A binder for this site on the aspartyl protease from an unclassified Candidatus Kentron must cover a chemically mixed surface. Strands, loops and a little helix present aromatic rings, prolines and small side chains alongside carboxylates and amides. Burying the nonpolar groups can drive association, but any polar group buried with them gives up water and needs a new partner. The design considered here is a 94-residue minibinder. All structures are modelled, and every effect on binding is a prediction drawn from them rather than a measurement.

Target sequence: MGMFKKSVTVSNLFHMDKRFQADFWVDTGALYSFIPEDFLEEIHVEPTGKRNLILADGRTDTRLFGACNFEIDGFEEAVPCPIIFAPKASLFLLGATALENFGVGVDPISRDLKPILAVMGGFLASSGKAN

Starting binder: SEEEFERFADRVRKSPRGLQGVFRLLAFFNPKNRDEVREIYRSLSSKRGLTREDARELVRIARSSSGNDKFQRELVRALLRRFGLDPDEYFKER

Predicted complex (target, then binder):
């Protein structure tokens, strides 16, 4: 419901001169980021794996996964992130795993991304099983 | 290419979030070994580097993935270089 967009530059992990920029919907309900496959093909990103996903209607679907560098507007680093190859004309979604890789969260009041403070060297509650 | 690999390895060397992202990719594409990869990453800060034992484990993980994906080997090679280890010495086996 409180979805908003952020400009993201996506580049090939090993060839950063191959890139594009798009507005991504920030969707904390999506675990993974989605990029239309034609945009990935254009920057020479190839699938590196598959995963079975459970769709909203309860069916399973096998999706191709790859990896890209993401640069989110307002944050300086290019950060490697996994992505799903989505069908042409799909939405660009920025999922929870990308937000975790950037160390940011959604501020629902400002509808923007904010850094998350983390305890160096340890976690009070590890969620390794939950993911 | 060798030049593209060295450029990638240099970015991993210079970026804390880049380093974390590579470990998360390795864990992501190796779900059977996800906890082990995460433990290796978690121990880096306390140990101030990558131990030889953990380096060998990363190589084993990269080789045990389905299809011996070149992509995963490049990730581990970059990690080894980040910590001053020679990837060729660790990938020498046939």
């Amino acid at each position: 419901m409180g979805m908003f967009k952020k400009s993201v530059t996506v580049s090939n992990l090993f060839h950063m001169d191959k890139r594009f920029q798009a507005d991504f919907w920030v969707d904390t309900g999506a675990l993974y980021s989605f990029i239309p496959e034609d945009f990935l093909e254009e920057i020479h990103v190839e699938p590196t794996g598959k995963r079975n996903l459970i769709l909203a209607d309860g069916r399973t679907d096998t999706r191709l996964f790859g990896a890209c560098n993401f640069e989110i507007d307002g944050f300086e680093e290019a950060v490697p992130c996994p992505i799903i190859f989505a069908p042409k004309a799909s939405l660009f979604l920025l999922g929870a795993t990308a937000l975790e890789n950037f160390g940011v969260g959604v501020d629902p009041i400002s509808r923007d991304l904010k850094p998350i403070l983390a305890v160096m060297g340890g976690f009070l509650a590890s969620s390794g099983k939950a993911n | 290419s060798e030049e593209e690999f060295e450029r990638f390895a240099d970015r991993v060397r210079k970026s804390p979030r880049g380093l974390q992202g590579v470990f998360r990719l390795l864990a992501f594409f190796n779900p059977k070994n996800r906890d082990e990869v995460r433990e290796i990453y978690r121990s880096l800060s306390s140990k101030r580097g990558l131990t030889r034992e953990d380096a060998r484990e990363l190589v084993r993980i990269a080789r045990s993935s389905s299809g011996n994906d070149k992509f995963q080997r490049e990730l581990v090679r970059a990690l080894l270089r980040r910590f001053g280890l020679d990837p060729d010495e660790y990938f020498k086996e046939r």

The binder initially docks through three helices. From helix 2, Leu25, Phe28 and Phe29 lie against the target's strands, while Arg17 and Arg24 pair with target Glu77 and Glu100, respectively. Helices 1 and 5 flank the target loop running from Leu13 to Met16. Each candidate is compared with the parent, the best design up to that point.

The first candidate combines R24D and L25I in helix 2, and its predicted affinity is lower. Binder Arg24 makes a salt bridge with target Glu100 and hydrogen bonds to its backbone and to Asn101; the short, negative aspartate keeps none of these. Binder Ile25 still rests on target Ala67 and Pro80 through Pro82, but loses Leu13. Either change could be responsible, and the parent is retained.

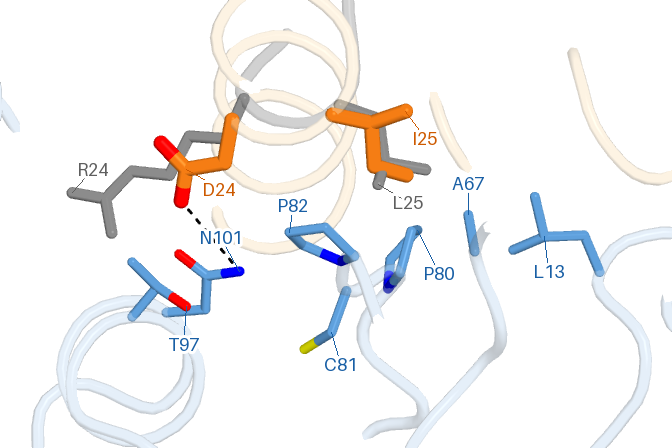
R24D and L25I near target Leu13, Pro80 and Asn101, with old side chains in gray, new ones in orange and target residues in blue. The close-ups each come from a single predicted structure, whose polar contacts are dashed; some don't hold up in repeat predictions, and the text doesn't count them.

F29L, at the end of helix 2's nonpolar face, is disfavored by the calculation. The binder's phenylalanine spans target Thr48, Phe65 and Gly66, whereas leucine reaches only Phe65, and binder Leu25 also slips off target Pro80. A broad ring probably covers this stretch of strand better than a smaller, branched group.

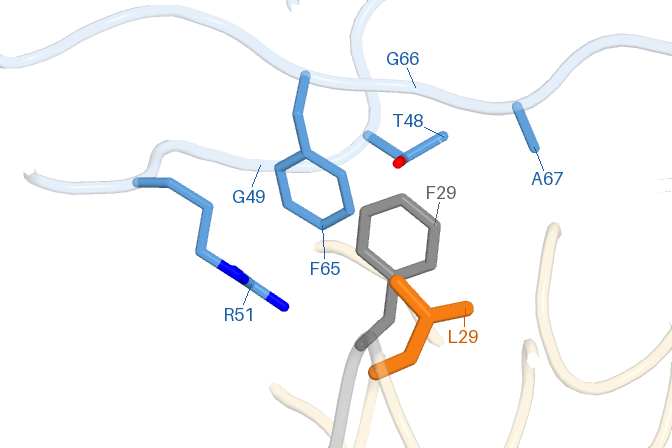
F29L beside target Thr48, Phe65 and Gly66.

With F71G in helix 5, predicted affinity falls. The binder's ring bridges target Leu13 and Phe14 on the loop and Thr48 and Ala67 on the strands, and without it the complex cannot be placed reliably. Glycine presumably leaves a cavity and may also loosen the helix.

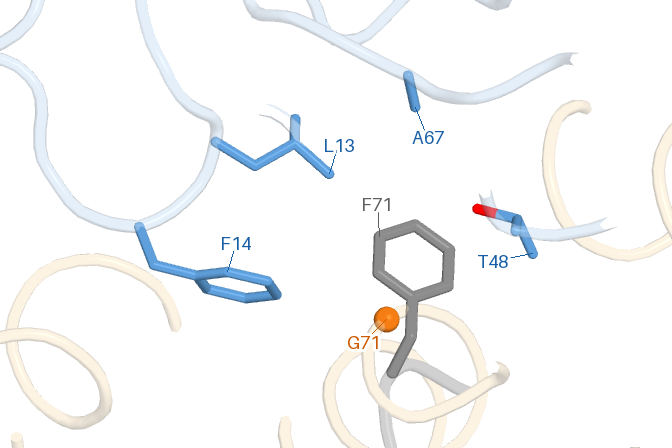
F71G among target Leu13, Phe14, Thr48 and Ala67.

R24H is predicted to be neutral and is not adopted. Histidine gives up the salt bridge to target Glu100 but keeps a hydrogen bond to Asn101 and leans on Thr97, while binder Gln20 takes over bonding to the Glu100 backbone. The salt bridge thus appears dispensable when other polar contacts remain, which was not the case with aspartate.

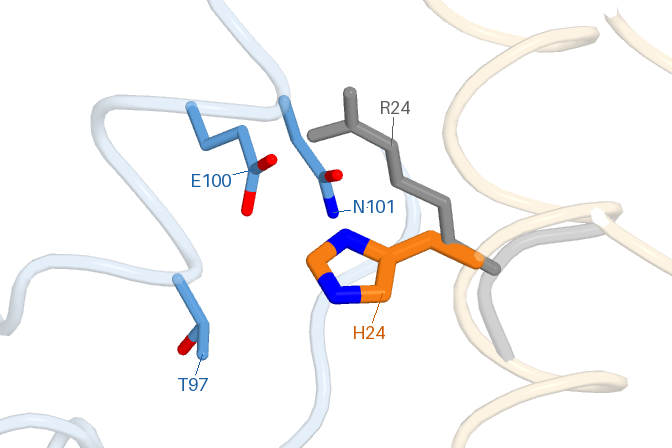
R24H with target Thr97, Glu100 and Asn101.

When V22A and L25F are made together in helix 2, the modelled interaction gets much weaker, and no dependable binding geometry emerges. Binder Val22 only grazes target Pro80, but Leu25 is enclosed by Leu13, Ala67 and Pro80 through Pro82. A rigid ring may not fit there, although the pair does not isolate that effect.

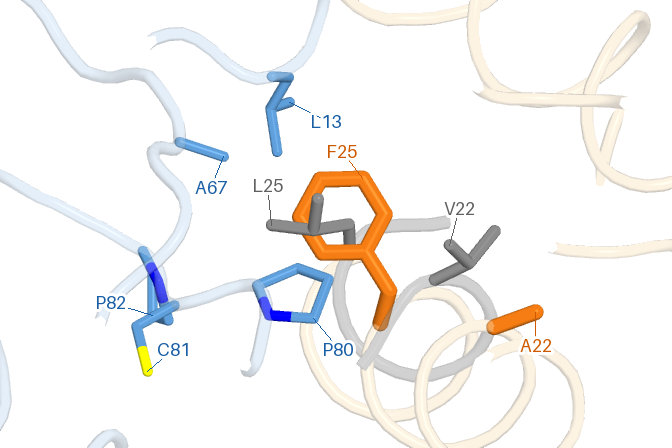
V22A and L25F near target Leu13, Ala67 and Pro80 through Pro82.

L25M alone also lowers predicted affinity sharply and leaves the docking uncertain. Methionine is nonpolar and close to leucine in volume, but it is longer, unbranched and more flexible. Together with the isoleucine and phenylalanine candidates, this suggests that the hollow between target Ala67 and Pro82 selects for leucine's particular shape.

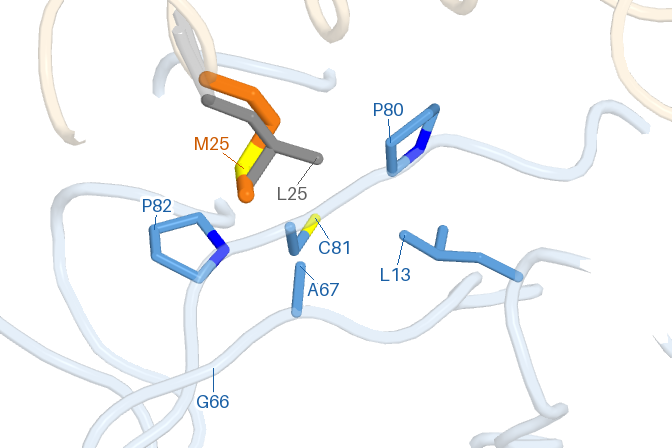
L25M facing target Leu13, Ala67 and Pro80 through Pro82.

The pairing of R17F in helix 2 with L75Q in helix 5 is strongly disfavored by the calculation. Binder Arg17 forms a salt bridge with target Glu77 and donates a hydrogen bond to the Phe102 backbone, neither of which a phenyl ring can do. Binder Leu75 hardly reaches target Leu13, but a polar replacement could disturb the binder's own packing. With no trustworthy model of the complex, the cause stays open.

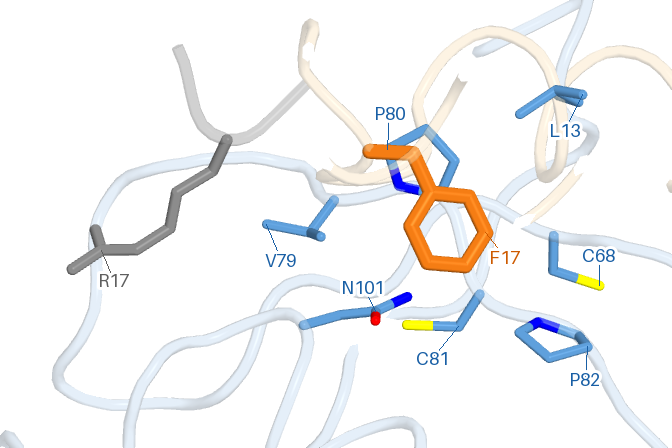
R17F near target Val79, Pro80 and Asn101, with the variant laid onto the earlier design's pose.

G18V, early in helix 2, makes predicted affinity rise markedly. The binder's glycine offers almost nothing to target Pro80, whereas valine sits against the proline ring. Binder Arg11 also gains hydrogen bonds to target Asn69 and the Ala78 backbone, although Arg17 no longer lies against Glu77. Filling a nonpolar gap is the likely source of the gain, and this candidate becomes the parent.

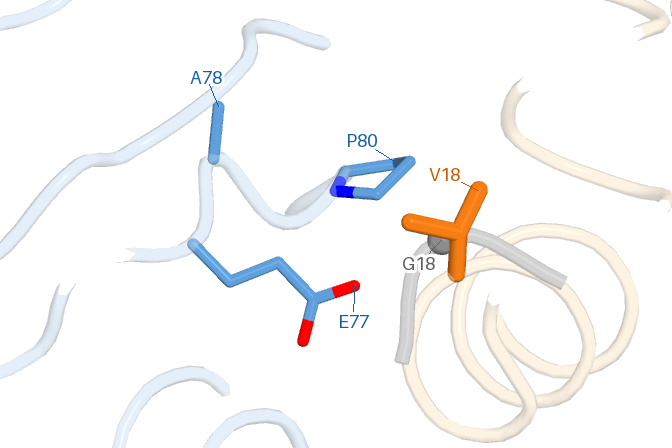
G18V beside target Glu77, Ala78 and Pro80.

E4R and F8P, both in helix 1, are together predicted to be deleterious. Binder Glu4 hydrogen bonds to target His15; arginine loses that bond and brings a positive charge close to target Arg19. Binder Pro8 keeps contact with target Phe14 but not Leu13, and proline lacks the amide hydrogen that a helix needs. Repulsion, lost packing and distortion are all plausible.

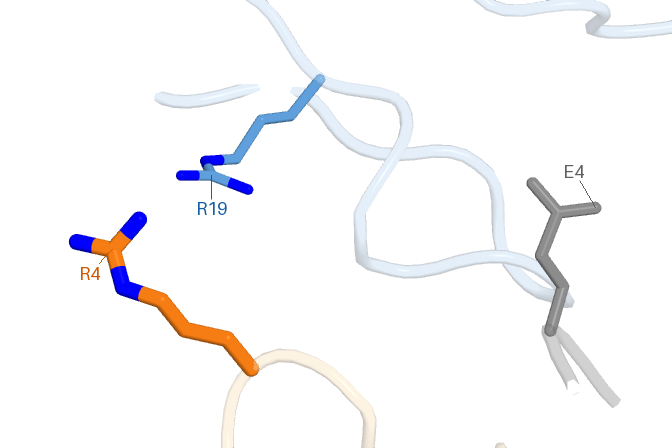
E4R near target Arg19, with the old binder laid onto the new pose.

Predicted affinity is essentially unchanged by R11N in helix 1 with F28V in helix 2, so the parent stands. Binder Asn11 loses the hydrogen bonds to target Asn69 and Ala78. Binder Val28 drops target Pro82 but still meets Tyr32 and Phe65, and its backbone remains bonded to Arg51. Unless the changes offset each other, neither original side chain seems essential.

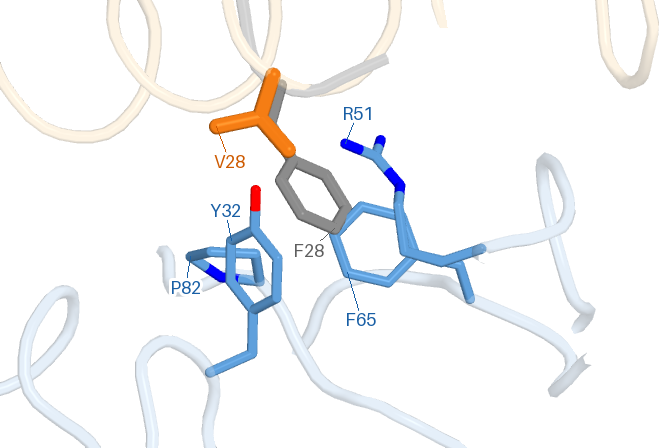
F28V among target Tyr32, Arg51, Phe65 and Pro82.

For F8Y with F28L, predicted affinity is far lower. Binder Leu28 preserves the phenylalanine's contacts, while Tyr8 loses target Leu13, as proline did, and binder Leu25 loses target Cys81. Since valine was tolerated at position 28, suspicion falls on burying a hydroxyl at position 8. The substitutions are not separated, however, and the contacts hardly explain so large a drop.

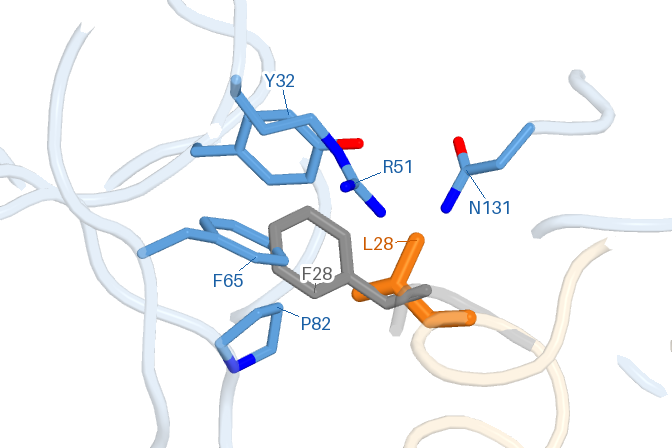
F28L among target Tyr32, Arg51, Phe65 and Pro82.

Combining E4G in helix 1 with G67L in a binder loop makes the modelled interaction stronger, and both are carried forward. Binder Gly4 gives up the hydrogen bond to target His15, so that bond is apparently not required. Binder Leu67 brushes target Thr48, where glycine had no lasting contact. Added nonpolar surface may help, but so light a touch does not clearly account for the gain.

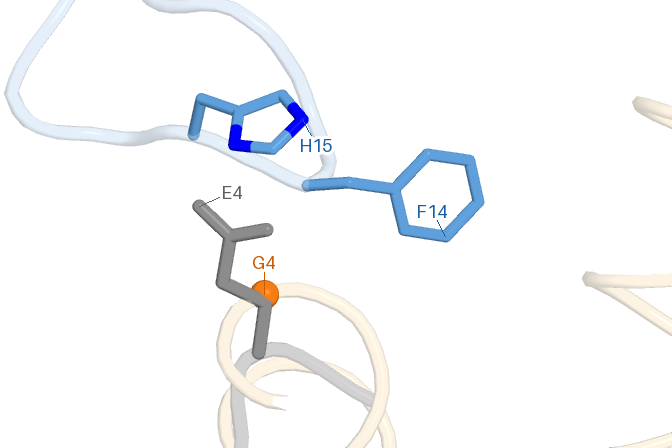
E4G near target Phe14 and His15.

Y41V and R42K in helix 3 are predicted to be neutral, and neither is kept. Binder Val41 just reaches target Phe123, and Lys42 loses the arginine's faint contact with target Lys129. This helix lies outside the main interface, which probably explains the indifference.

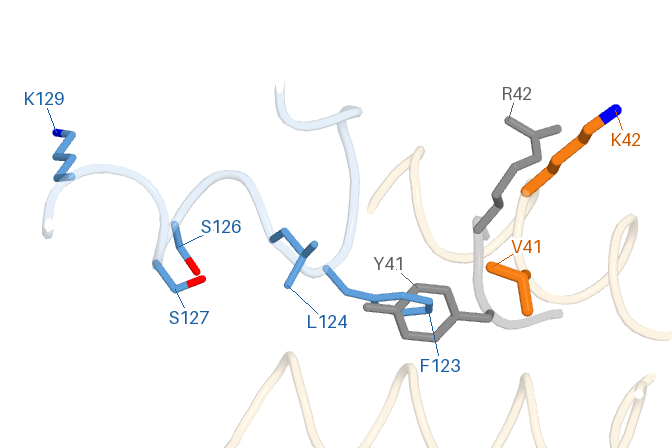
Y41V and R42K near target Phe123 and Lys129.

F23I likewise leaves predicted affinity about where it was, and the parent is unchanged. Although it belongs to helix 2, binder position 23 makes no sustained contact with the target as either residue. Binder Phe29 picks up target Gly49, without evident benefit.

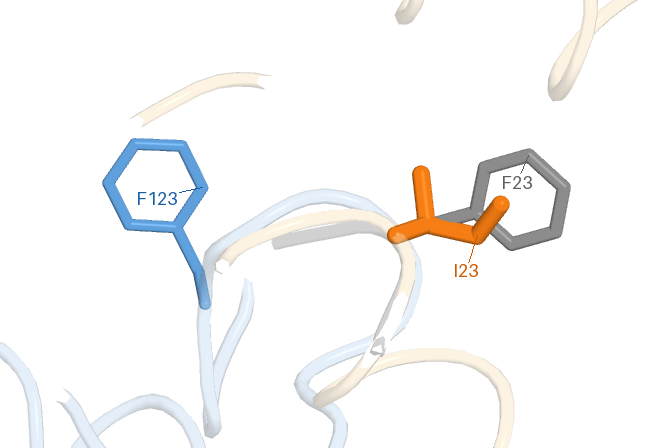
F23I with target Phe123.

The calculation neither favors nor disfavors R11L with F23M, and the pair is set aside. Binder Leu11 stays against target Met16 but cannot hydrogen bond to Asn69 or Ala78, Met23 remains out of contact, and binder Arg17 shows a salt bridge to target Glu77. As with asparagine, the hydrogen bonds from position 11 appear expendable, perhaps because water readily replaces them.

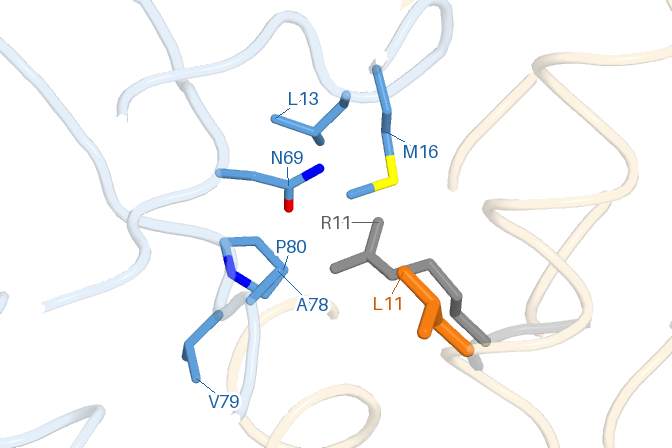
R11L near target Met16, Asn69 and Ala78.

With G21A in helix 2 and E74R in helix 5, predicted affinity is higher, and both substitutions are adopted. Binder Ala21 sets a methyl group on target Pro80, which Leu25 now relinquishes, and alanine generally stabilizes a helix relative to glycine. Binder Arg74 lies on target Phe14 as glutamate did, and binder Phe5 joins it there. Closer packing at either site could contribute, so neither substitution can take sole credit.

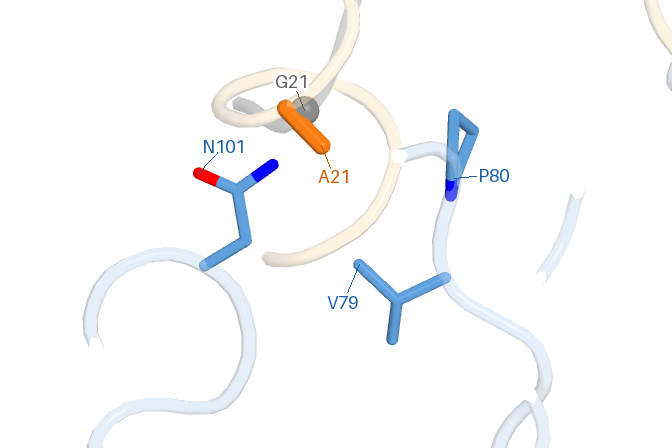
G21A beside target Val79, Pro80 and Asn101.

This design is the best of the series. It carries E4G, G18V, G21A, G67L and E74R, its interface is modelled with confidence, and its predicted affinity is far higher than that of the starting binder.

Final binder: SEEGFERFADRVRKSPRVLQAVFRLLAFFNPKNRDEVREIYRSLSSKRGLTREDARELVRIARSSSLNDKFQRRLVRALLRRFGLDPDEYFKER

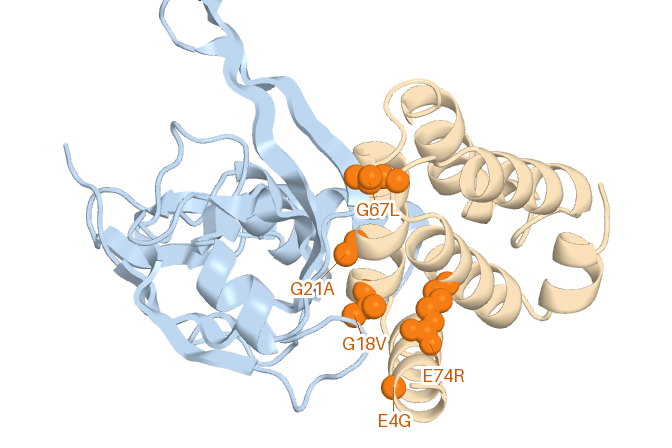
The final complex, with the target in pale blue, the binder in pale orange and side chains that differ from the start as orange spheres.

For this target, the predictions favor a closely fitted nonpolar interface. Its center is leucine at binder position 25, against target Ala67, Cys81 and Pro82, flanked by phenylalanines at 29, over Thr48, Phe65 and Gly66, and at 71, between the Leu13 loop and the strands. Phenylalanine at binder position 8 is also worth keeping, though it was never varied alone. Target Pro80 is best covered by small nonpolar side chains, clearly so for binder Val18 and possibly for Ala21. Binder Leu67 and Arg74 accompany predicted gains, but only in combination with other changes.

The polar rim appears more forgiving. Binder position 24 accepts arginine or histidine, each able to bond to target Asn101, and Arg17 is prudently retained for its hydrogen bonds to the target backbone. Positions 11, 23, 41 and 42 show latitude, and position 28 tolerates valine in the one pairing tried. The predictions argue against reshaping Leu25, shrinking Phe29 or Phe71, and leaving glycine at position 18. On the weaker evidence of paired substitutions, they also caution against proline or tyrosine at position 8, aspartate at 24, and a positive charge at 4 near target Arg19.